# An antibody Fv against a phage helix-turn-helix protein

A tyrosine projects from one of the target's helices, with an aspartate a turn away and another aspartate and a lysine just beyond. This is the site that an antibody Fv addresses on an HTH_XRE domain-containing protein from an uncultured Caudovirales phage. Every structure and binding outcome described here comes from computation, with no experimental measurement behind it.

Target sequence: METTTQAAIRVIREKAERSGFTLSDVAYAAGVDKAQVSRWSTGKVTPLYSAVIKLQEACDALVEVRLAQLQKEREQ

Starting Fv: VH: QVQLQESGPGLVAPSQSLSITCTVSGFTEIFYIDNWVRQPPGKGLEWLGMIYSGGKTKYNSALKSRLSISKDNSKSQVFLKMNSLHTDDTARYYCARYLPGGDIYWGQGTTLTVSS VL: DIVLTQSPASLSASVGETVTITCRASGNIEDDLAWYQQKQGKSPQLLVYYASNLADGVPSRFSGSGSGTQYSLKINSLQPDDFGSYYCQHLYESPRTFGGGTKLEIK

Predicted structure:
């Protein structure tokens, strides 16, 4: 059974993947080792809610930058 | 065009301190990790530490007591400081920028010789 | 710390041959592995990221593969420009250790 935290990380990964990023990319942007996010995803460690928020914010920022870059390329 | 360029003192006496600057240009990304790596003559690569774009640092535990990594965003510079130098610290020192999406860019490196 | 064991340490091969270099990790690194080429006197250059993706400008005769703890770099149809040293590095956690390197010499 997937916990609420694991579900949140899965949704983050899915959002990143739709824009061509991996969960590793999101971890790097959030300032967290990929190993730590992996432990959160598998349930070995439960993150603080604030850590999940930072991961979500990093994902949103990566996706936003990618979309802006793609729009700039279309206009050229 | 992206560029990283290391600059340092070249020659330093044992027990002194090292300061190397990595000047970065041409990057538009707001998320990145800047790494310091060294290579003694004829030997392999050794990871020294890193600084995230947000300022968090991580260090090689064997060297942590002697290392400090910092940056100045207004000058697009990353700094490596190392205290209590030994002759074994003689190496070529590189900075490298790791980007989301997998790209990794290296500077050309700068040679440090630790000799009396 | 995750240790990367790279083999062979040195390798001699002829132009046109295919060679394989391996990198074994002491723990699962979930494909978070890069391969580099370093020519004598030069800085390392990225060949492969995330275990299997070729970096921009890298010839398709290079390929990376593997998962978990076992990874490989394959070079098809060796060219004179391919001689030098090759390193793997994991980016899974700190410290981001390198393999010991493989020196590729052309016969």
């Amino acid at each position: 059974m997937e916990t609420t935290t694991q579900a949140a990380i899965r949704v983050i990964r899915e959002k990143a993947e739709r824009s061509g990023f991996t969960l590793s990319d999101v971890a790097y942007a959030a300032g967290v080792d990929k190993a730590q996010v992996s432990r959160w995803s598998t349930g070995k460690v439960t993150p603080l809610y604030s850590a999940v928020i930072k991961l979500q914010e990093a994902c949103d920022a990566l996706v936003e930058v990618r979309l802006a870059q793609l729009q700039k390329e279309r206009e050229q | 065009q992206v560029q990283l360029q290391e600059s340092g003192p070249g020659l330093v006496a044992p027990s002194q301190s090292l300061s190397i600057t990595c000047t970065v240009s041409g990057f538009t990304e707001i998320f990145y990790i800047d790494n310091w790596v060294r290579q003694p003559p004829g030997k392999g690569l050794e990871w020294l530490g890193m600084i995230y774009s947000g300022g968090k640092t991580k260090y090689n535990s064997a060297l942590k007591s002697r290392l400090s990594i910092s940056k100045d965003n207004s000058k697009s510079q990353v700094f490596l400081k190392m205290n209590s130098l030994h002759t074994d610290d003689t190496a070529r020192y590189y900075c490298a920028r790791y980007l989301p999406g997998g790209d990794i860019y290296w500077g050309q490196g700068t040679t440090l010789t630790v000799s009396s | 710390d995750i240790v990367l064991t790279q083999s062979p340490a040195s390798l001699s091969a002829s132009v046109g041959e295919t060679v394989t270099i391996t990198c074994r990790a002491s723990g699962n690194i979930e494909d978070d592995l890069a391969w580099y080429q370093q020519k004598q006197g030069k800085s390392p250059q990225l060949l492969v990221y995330y275990a299997s993706n070729l970096a921009d400008g890298v010839p398709s005769r290079f390929s990376g593969s593997g998962s978990g703890t076992q990874y490989s770099l394959k070079i098809n149809s060796l060219q004179p420009d391919d001689f030098g040293s090759y390193y793997c590095q994991h980016l899974y956690e700190s410290p981001r250790t390198f393999g010991g390197g493989t020196k590729l010499e052309i016969k």

Antibody residues are marked VH or VL and numbered sequentially along each chain; residues without a chain label belong to the target. In the starting model, both antibody chains reach the tyrosine, Y28. VH also covers a nonpolar patch formed by F21, A29, A61 and L62, while VL runs along the polar stretch from D33 to S38.

Each mutant carries one substitution and is compared with the template, the best design up to that point. A substitution is carried forward only where the template is said to change.

## VL Y50I

VL Y50, in CDR-L2, lies against T22, S24 and D25 and hydrogen-bonds to D25. The isoleucine mutant is predicted to bind more weakly. The new side chain makes no persistent contact, and added contacts from VL E30 and VL D32 to K34 do not compensate. Isoleucine probably lacks both the reach and the hydroxyl that this polar surface calls for.

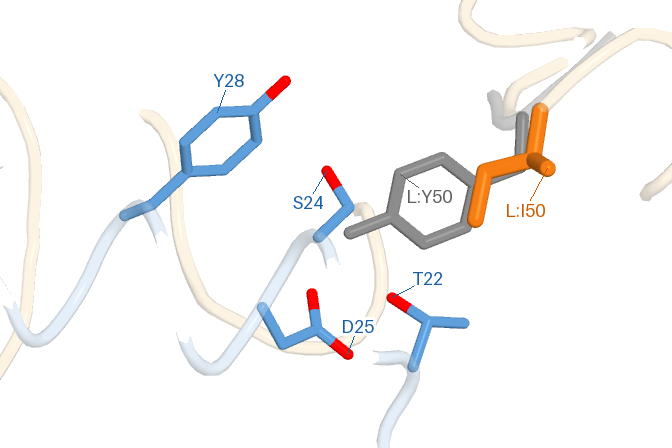
VL Y50I near T22, S24, D25 and Y28, with the old side chain in gray, the new one in orange and target residues in blue. Dashes in these pictures mark polar contacts in a single prediction; the discussion ignores those that don't recur across predictions.

## VL E93Y

In CDR-L3, VL E93 rests against D33 and A35. Tyrosine here is predicted to be strongly deleterious. The Fv adopts a different pose, with the new ring against V63, E64 and L67. The bulky aromatic may suit the original site poorly, though such a large rearrangement obscures the local cause.

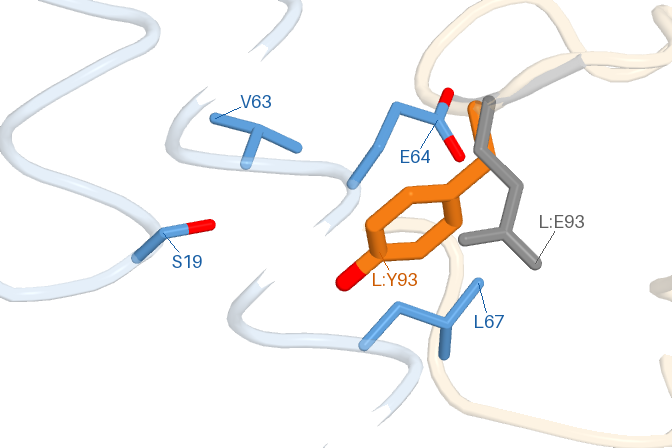
VL E93Y with S19, V63, E64 and L67, the old binder superimposed on the new pose.

## VL E30Q

VL E30, in CDR-L1, forms a salt bridge with K34 and a hydrogen bond with S38. Changing it to glutamine is expected to hurt badly, and the mutant has no reliable modelled pose. Glutamine keeps nearly the same shape and can still hydrogen-bond, so the missing negative charge is the likely cause.

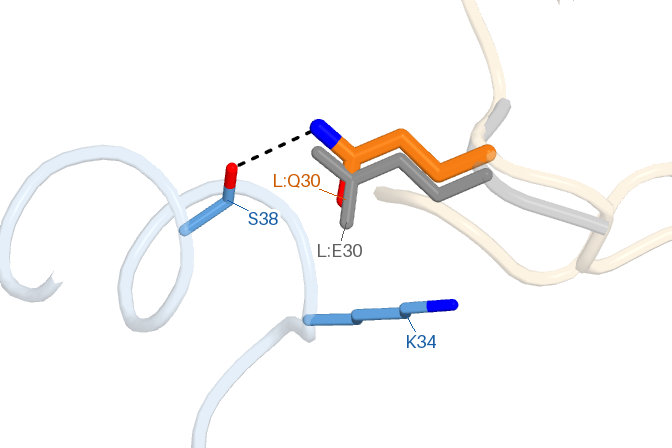
VL E30Q beside K34 and S38.

## VL L91R

VL L91, in CDR-L3, hydrogen-bonds to Y28 through its backbone. Arginine is predicted to be deleterious. The backbone bond survives, and VH Y98 even gains contact with Y28, so the contacts do not explain the loss. A long, charged side chain may be awkward this close to the VH–VL junction.

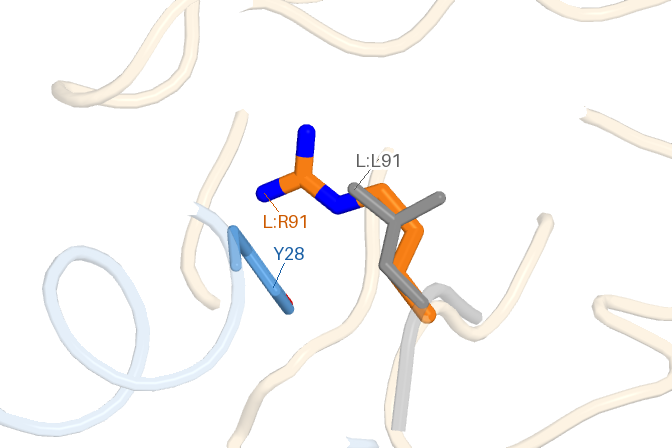
VL L91R next to Y28.

## VL S94R

Further along CDR-L3, the backbone of VL S94 hydrogen-bonds to D33. The arginine mutant is predicted to bind far more weakly, and its placement on the target becomes uncertain. A positive charge near an aspartate looks attractive on paper, but there may be too little room for so large a side chain.

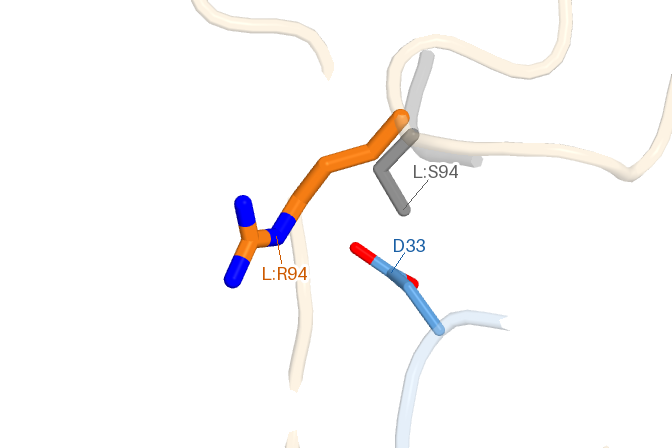
VL S94R next to D33.

## VH P100H

VH P100, in CDR-H3, nestles against F21, D25 and L62. Histidine is predicted to be strongly deleterious. No dependable pose emerges, so there are no new contacts to interpret. One possibility is that a rigid, flat imidazole cannot adapt to the space the proline fills.

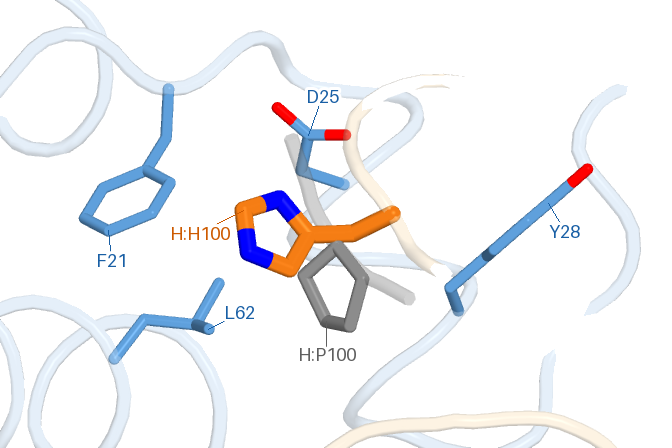
VH P100H among F21, D25, Y28 and L62.

## VL L91I

The template's VL L91 contributes its backbone hydrogen bond to Y28. Swapping it for its isomer, isoleucine, is predicted to be beneficial, and this mutant becomes the template. The same bond is present and no new contact accounts for the gain. Branching at the beta carbon may steady the loop in a conformation that presents the backbone well.

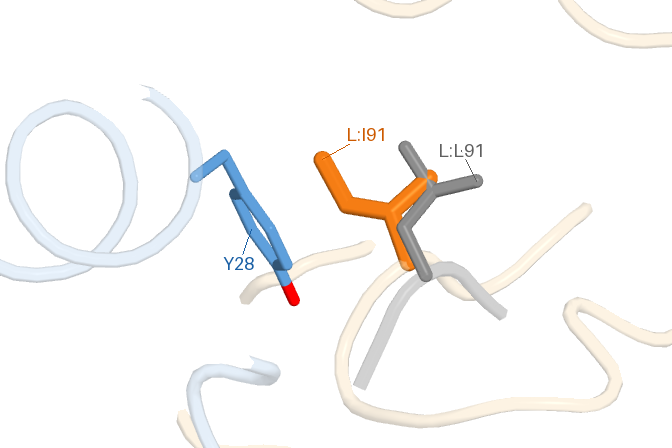
VL L91I next to Y28.

## VL R96W

VL R96, toward the end of CDR-L3, lies against Y28. With tryptophan here, the Fv is predicted to bind more tightly, so the template now carries both VL L91I and VL R96W. The indole also packs against Y28, and VL D32 gains a salt bridge with K34. An aromatic partner probably suits the tyrosine ring better, and removing a positive charge may also ease the approach of K34.

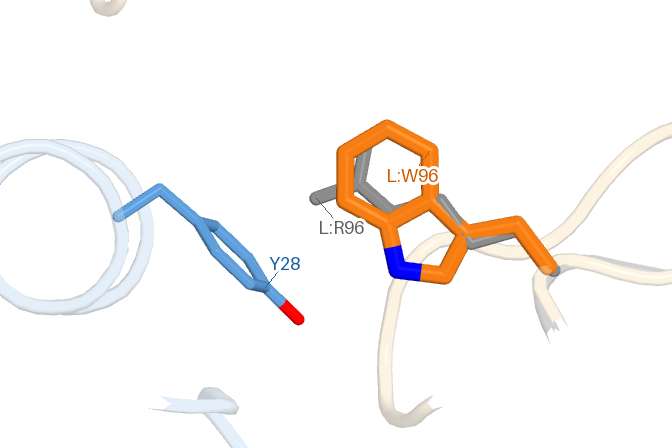
VL R96W against Y28.

## VL S94P

VL S94 holds D33 by a main-chain hydrogen bond. Proline at this position is expected to hurt severely. It still touches D33, but the hydrogen bond is gone. Proline has no amide hydrogen to offer a carboxylate and also constrains the loop, either of which could explain the result.

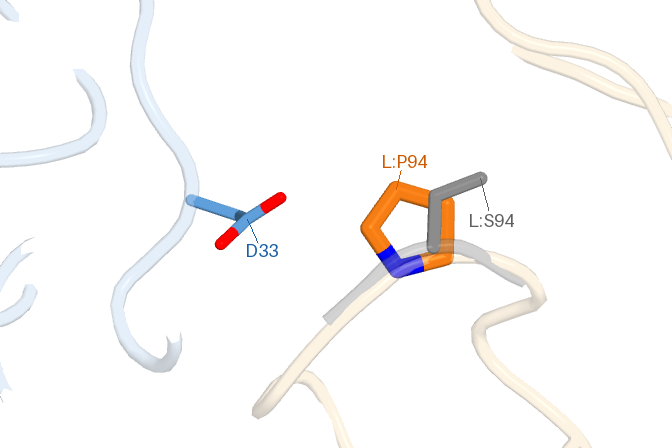
VL S94P next to D33.

## VL D32F

In the current template, VL D32 of CDR-L1 hydrogen-bonds to S24 and pairs with K34. Much weaker binding is predicted for the phenylalanine mutant, which fails to settle into a trustworthy pose. A phenyl ring can make neither polar interaction, and it probably crowds a space suited to a small carboxylate.

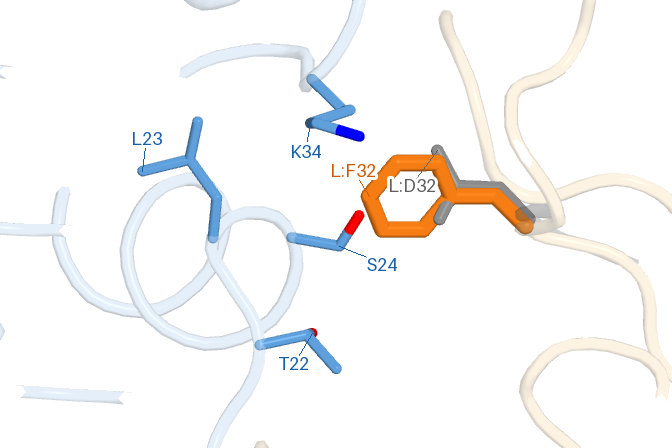
VL D32F with T22, L23, S24 and K34, the mutant superimposed on the template's pose.

## VH G101L

VH G101, in CDR-H3, makes a backbone hydrogen bond to D25. Leucine is predicted to be neutral. It preserves that bond and adds packing against F21, to no clear benefit. The main chain seems to do the useful work here.

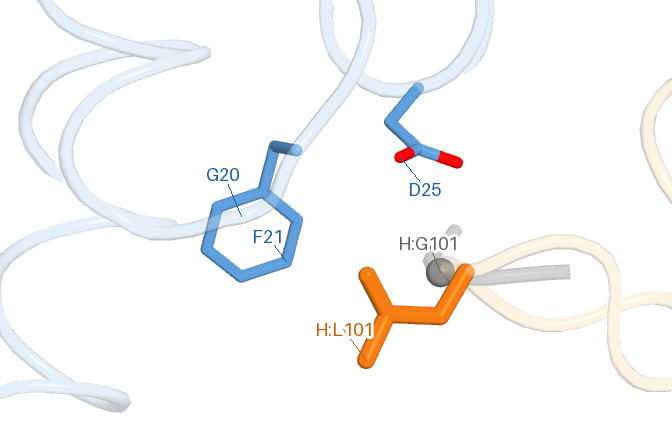
VH G101L near G20, F21 and D25.

## VH P100N

VH P100 now sits against D25, A29 and L62. The asparagine mutant is predicted to bind more weakly. It keeps contact with D25 and L62 and adds a hydrogen bond to the D25 backbone, but no longer touches A29. That bond may not repay the cost of placing a short polar amide against a largely nonpolar patch.

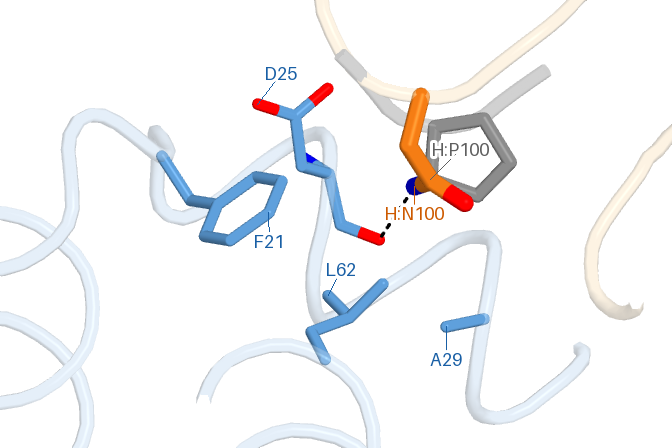
VH P100N among F21, D25, A29 and L62.

## VL I91P

VL I91 uses its backbone to hydrogen-bond with Y28. Proline is predicted to be highly deleterious. It only grazes Y28, and the interface shifts around it. VH Y52 loses Y28, VL E30 loses S38 and VL Y50 loses S24. New polar contacts from VH K58 to D33, VH Y98 to D25 and VL E93 to Y28 do not make up the difference. Proline most likely distorts CDR-L3.

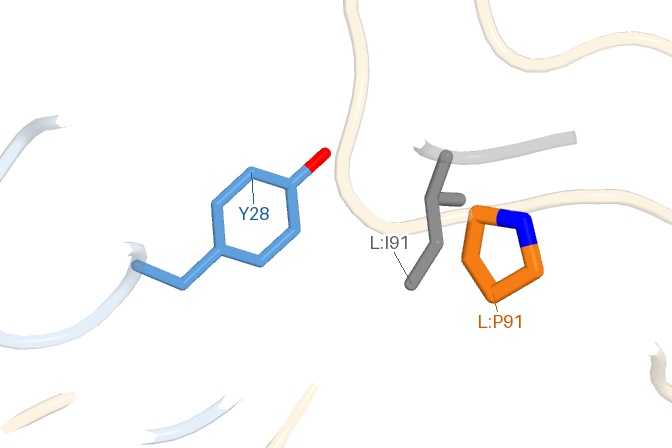
VL I91P next to Y28.

## VH G101H

The contact made by VH G101 is its main-chain bond to D25. Histidine is expected to neither help nor hurt. The bond persists, and the new residue also hydrogen-bonds to the backbone of G20. As with leucine, an extra contact brings no evident gain, suggesting a tolerant position at the edge of the interface.

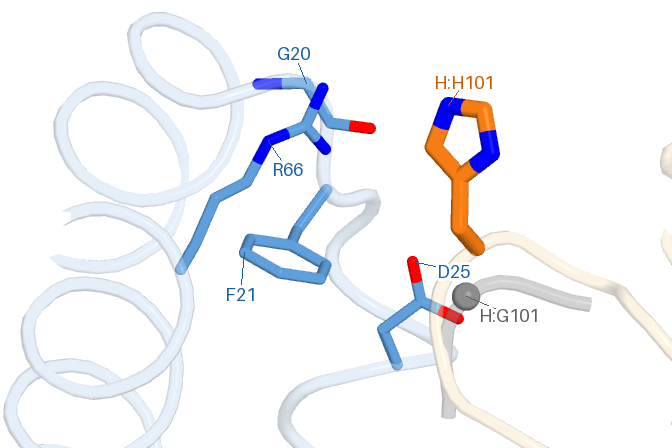
VH G101H near G20, F21, D25 and R66.

## VH P100R

The ring of VH P100 contacts D25, A29 and L62. Arginine is predicted to be roughly neutral, so proline stays. The arginine lies against F21 and D25, while VH F31 loses L62 and VH Y52 loses Y28. Its flexible aliphatic stem may supply packing in a way that histidine and asparagine cannot, although histidine was tried on an earlier template. Size alone does not explain the preferences here.

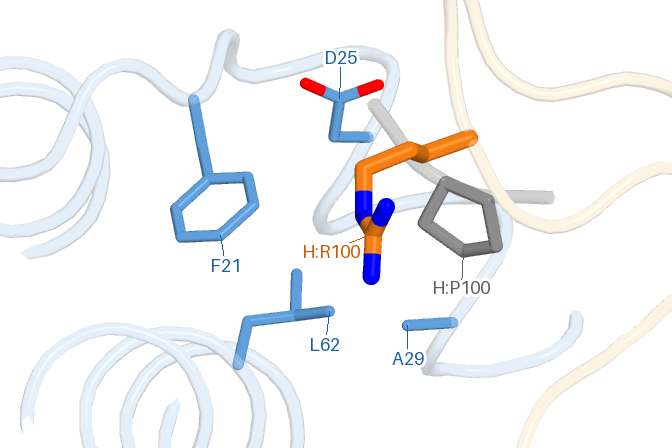
VH P100R among F21, D25, A29 and L62.

## VH Y98K

VH Y98, in CDR-H3, is one of the side chains bordering Y28. The lysine mutant is predicted to bind about as tightly as the template. Lysine makes no lasting target contact, while VL Y92 picks up a hydrogen bond to S38. Either that bond offsets the loss, or the other residues around Y28 make this ring dispensable.

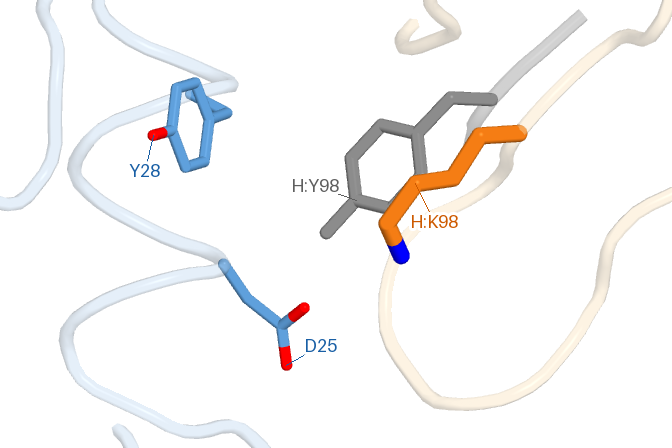
VH Y98K near D25 and Y28.

## VH Y52W

In CDR-H2, VH Y52 covers Y28 and G31. Tryptophan is predicted to be neutral. It keeps both contacts and adds a hydrogen bond to the Y28 backbone, and VL S94 gains another to D33. Either aromatic appears to cover this surface adequately, and the contacts leave it unclear why the added bonds do not help.

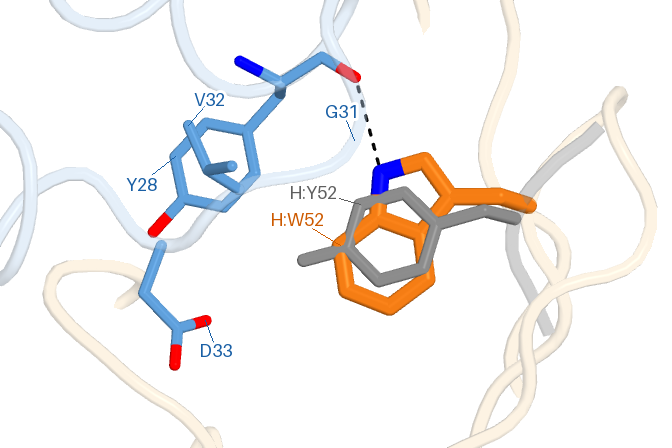
VH Y52W beside Y28, G31, V32 and D33.

## VL I91R

VL I91 makes its backbone bond to Y28 in a loop that also carries VL W96. Arginine here is expected to hurt greatly. That bond remains, but VL Y92 loses its own backbone bond to Y28, and VL D32 gives up its salt bridge with K34 while gaining a hydrogen bond to Y28. The positive charge may compete with K34 for VL D32. Arginine is disfavored on both templates, which argues that the side chain matters even though the target contact is through the backbone.

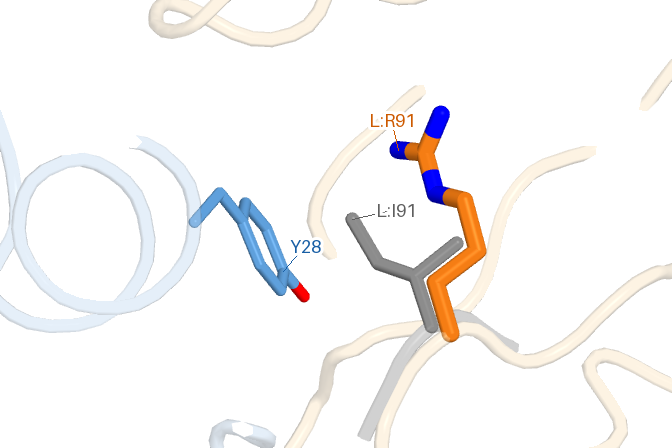
VL I91R next to Y28.

## The best design

The best design carries VL L91I and VL R96W, both in CDR-L3. It is predicted to bind far more tightly than the starting Fv, and its interface is modelled with confidence.

Final Fv: VH: QVQLQESGPGLVAPSQSLSITCTVSGFTEIFYIDNWVRQPPGKGLEWLGMIYSGGKTKYNSALKSRLSISKDNSKSQVFLKMNSLHTDDTARYYCARYLPGGDIYWGQGTTLTVSS VL: DIVLTQSPASLSASVGETVTITCRASGNIEDDLAWYQQKQGKSPQLLVYYASNLADGVPSRFSGSGSGTQYSLKINSLQPDDFGSYYCQHIYESPWTFGGGTKLEIK

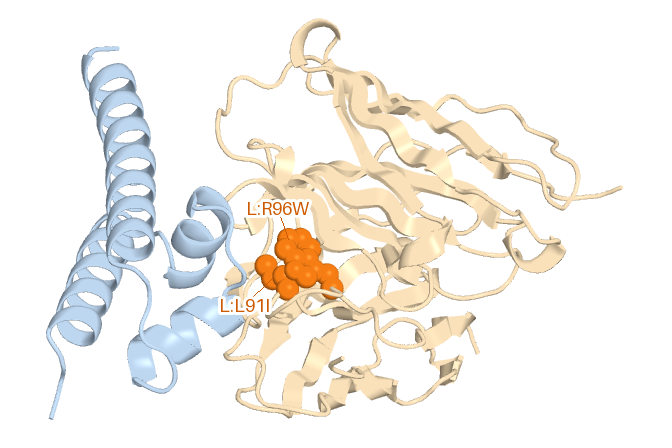
The final complex, with the target in pale blue, the Fv in pale orange and the side chains that differ from the start as orange spheres.

## What this target wants from a binder

The predictions favor enclosing Y28 with aromatic and aliphatic side chains while hydrogen-bonding to it through the CDR-L3 backbone. Tryptophan is preferred to arginine at VL 96, and isoleucine is the best residue tried at VL 91. VH I33, VH Y52 and VH Y98 complete the enclosure, with tryptophan tolerated at VH 52 and lysine at VH 98.

On the polar side, the models favor carboxylates at VL 30 and VL 32 facing K34, and tyrosine at VL 50 reaching D25. CDR-L3 lies closely along D33 to A35, where VL Y92 pairs backbone to backbone with the target, and glutamate at VL 93 and serine at VL 94 are worth keeping. Over the nonpolar patch, VH F31 packs in the model but was never varied, and nothing tried improves on proline at VH 100. VH 101 accepts larger side chains, with its backbone bond to D25 intact.

The predictions argue against arginine or proline at VL 91 and VL 94, a bulky aromatic at VL 32 or VL 93, loss of the charge at VL 30 or the tyrosine at VL 50, and histidine or asparagine at VH 100. Extra contacts alone are a poor guide to predicted affinity here; what seems to count is a good fit around Y28 that preserves the salt bridges and backbone hydrogen bonds.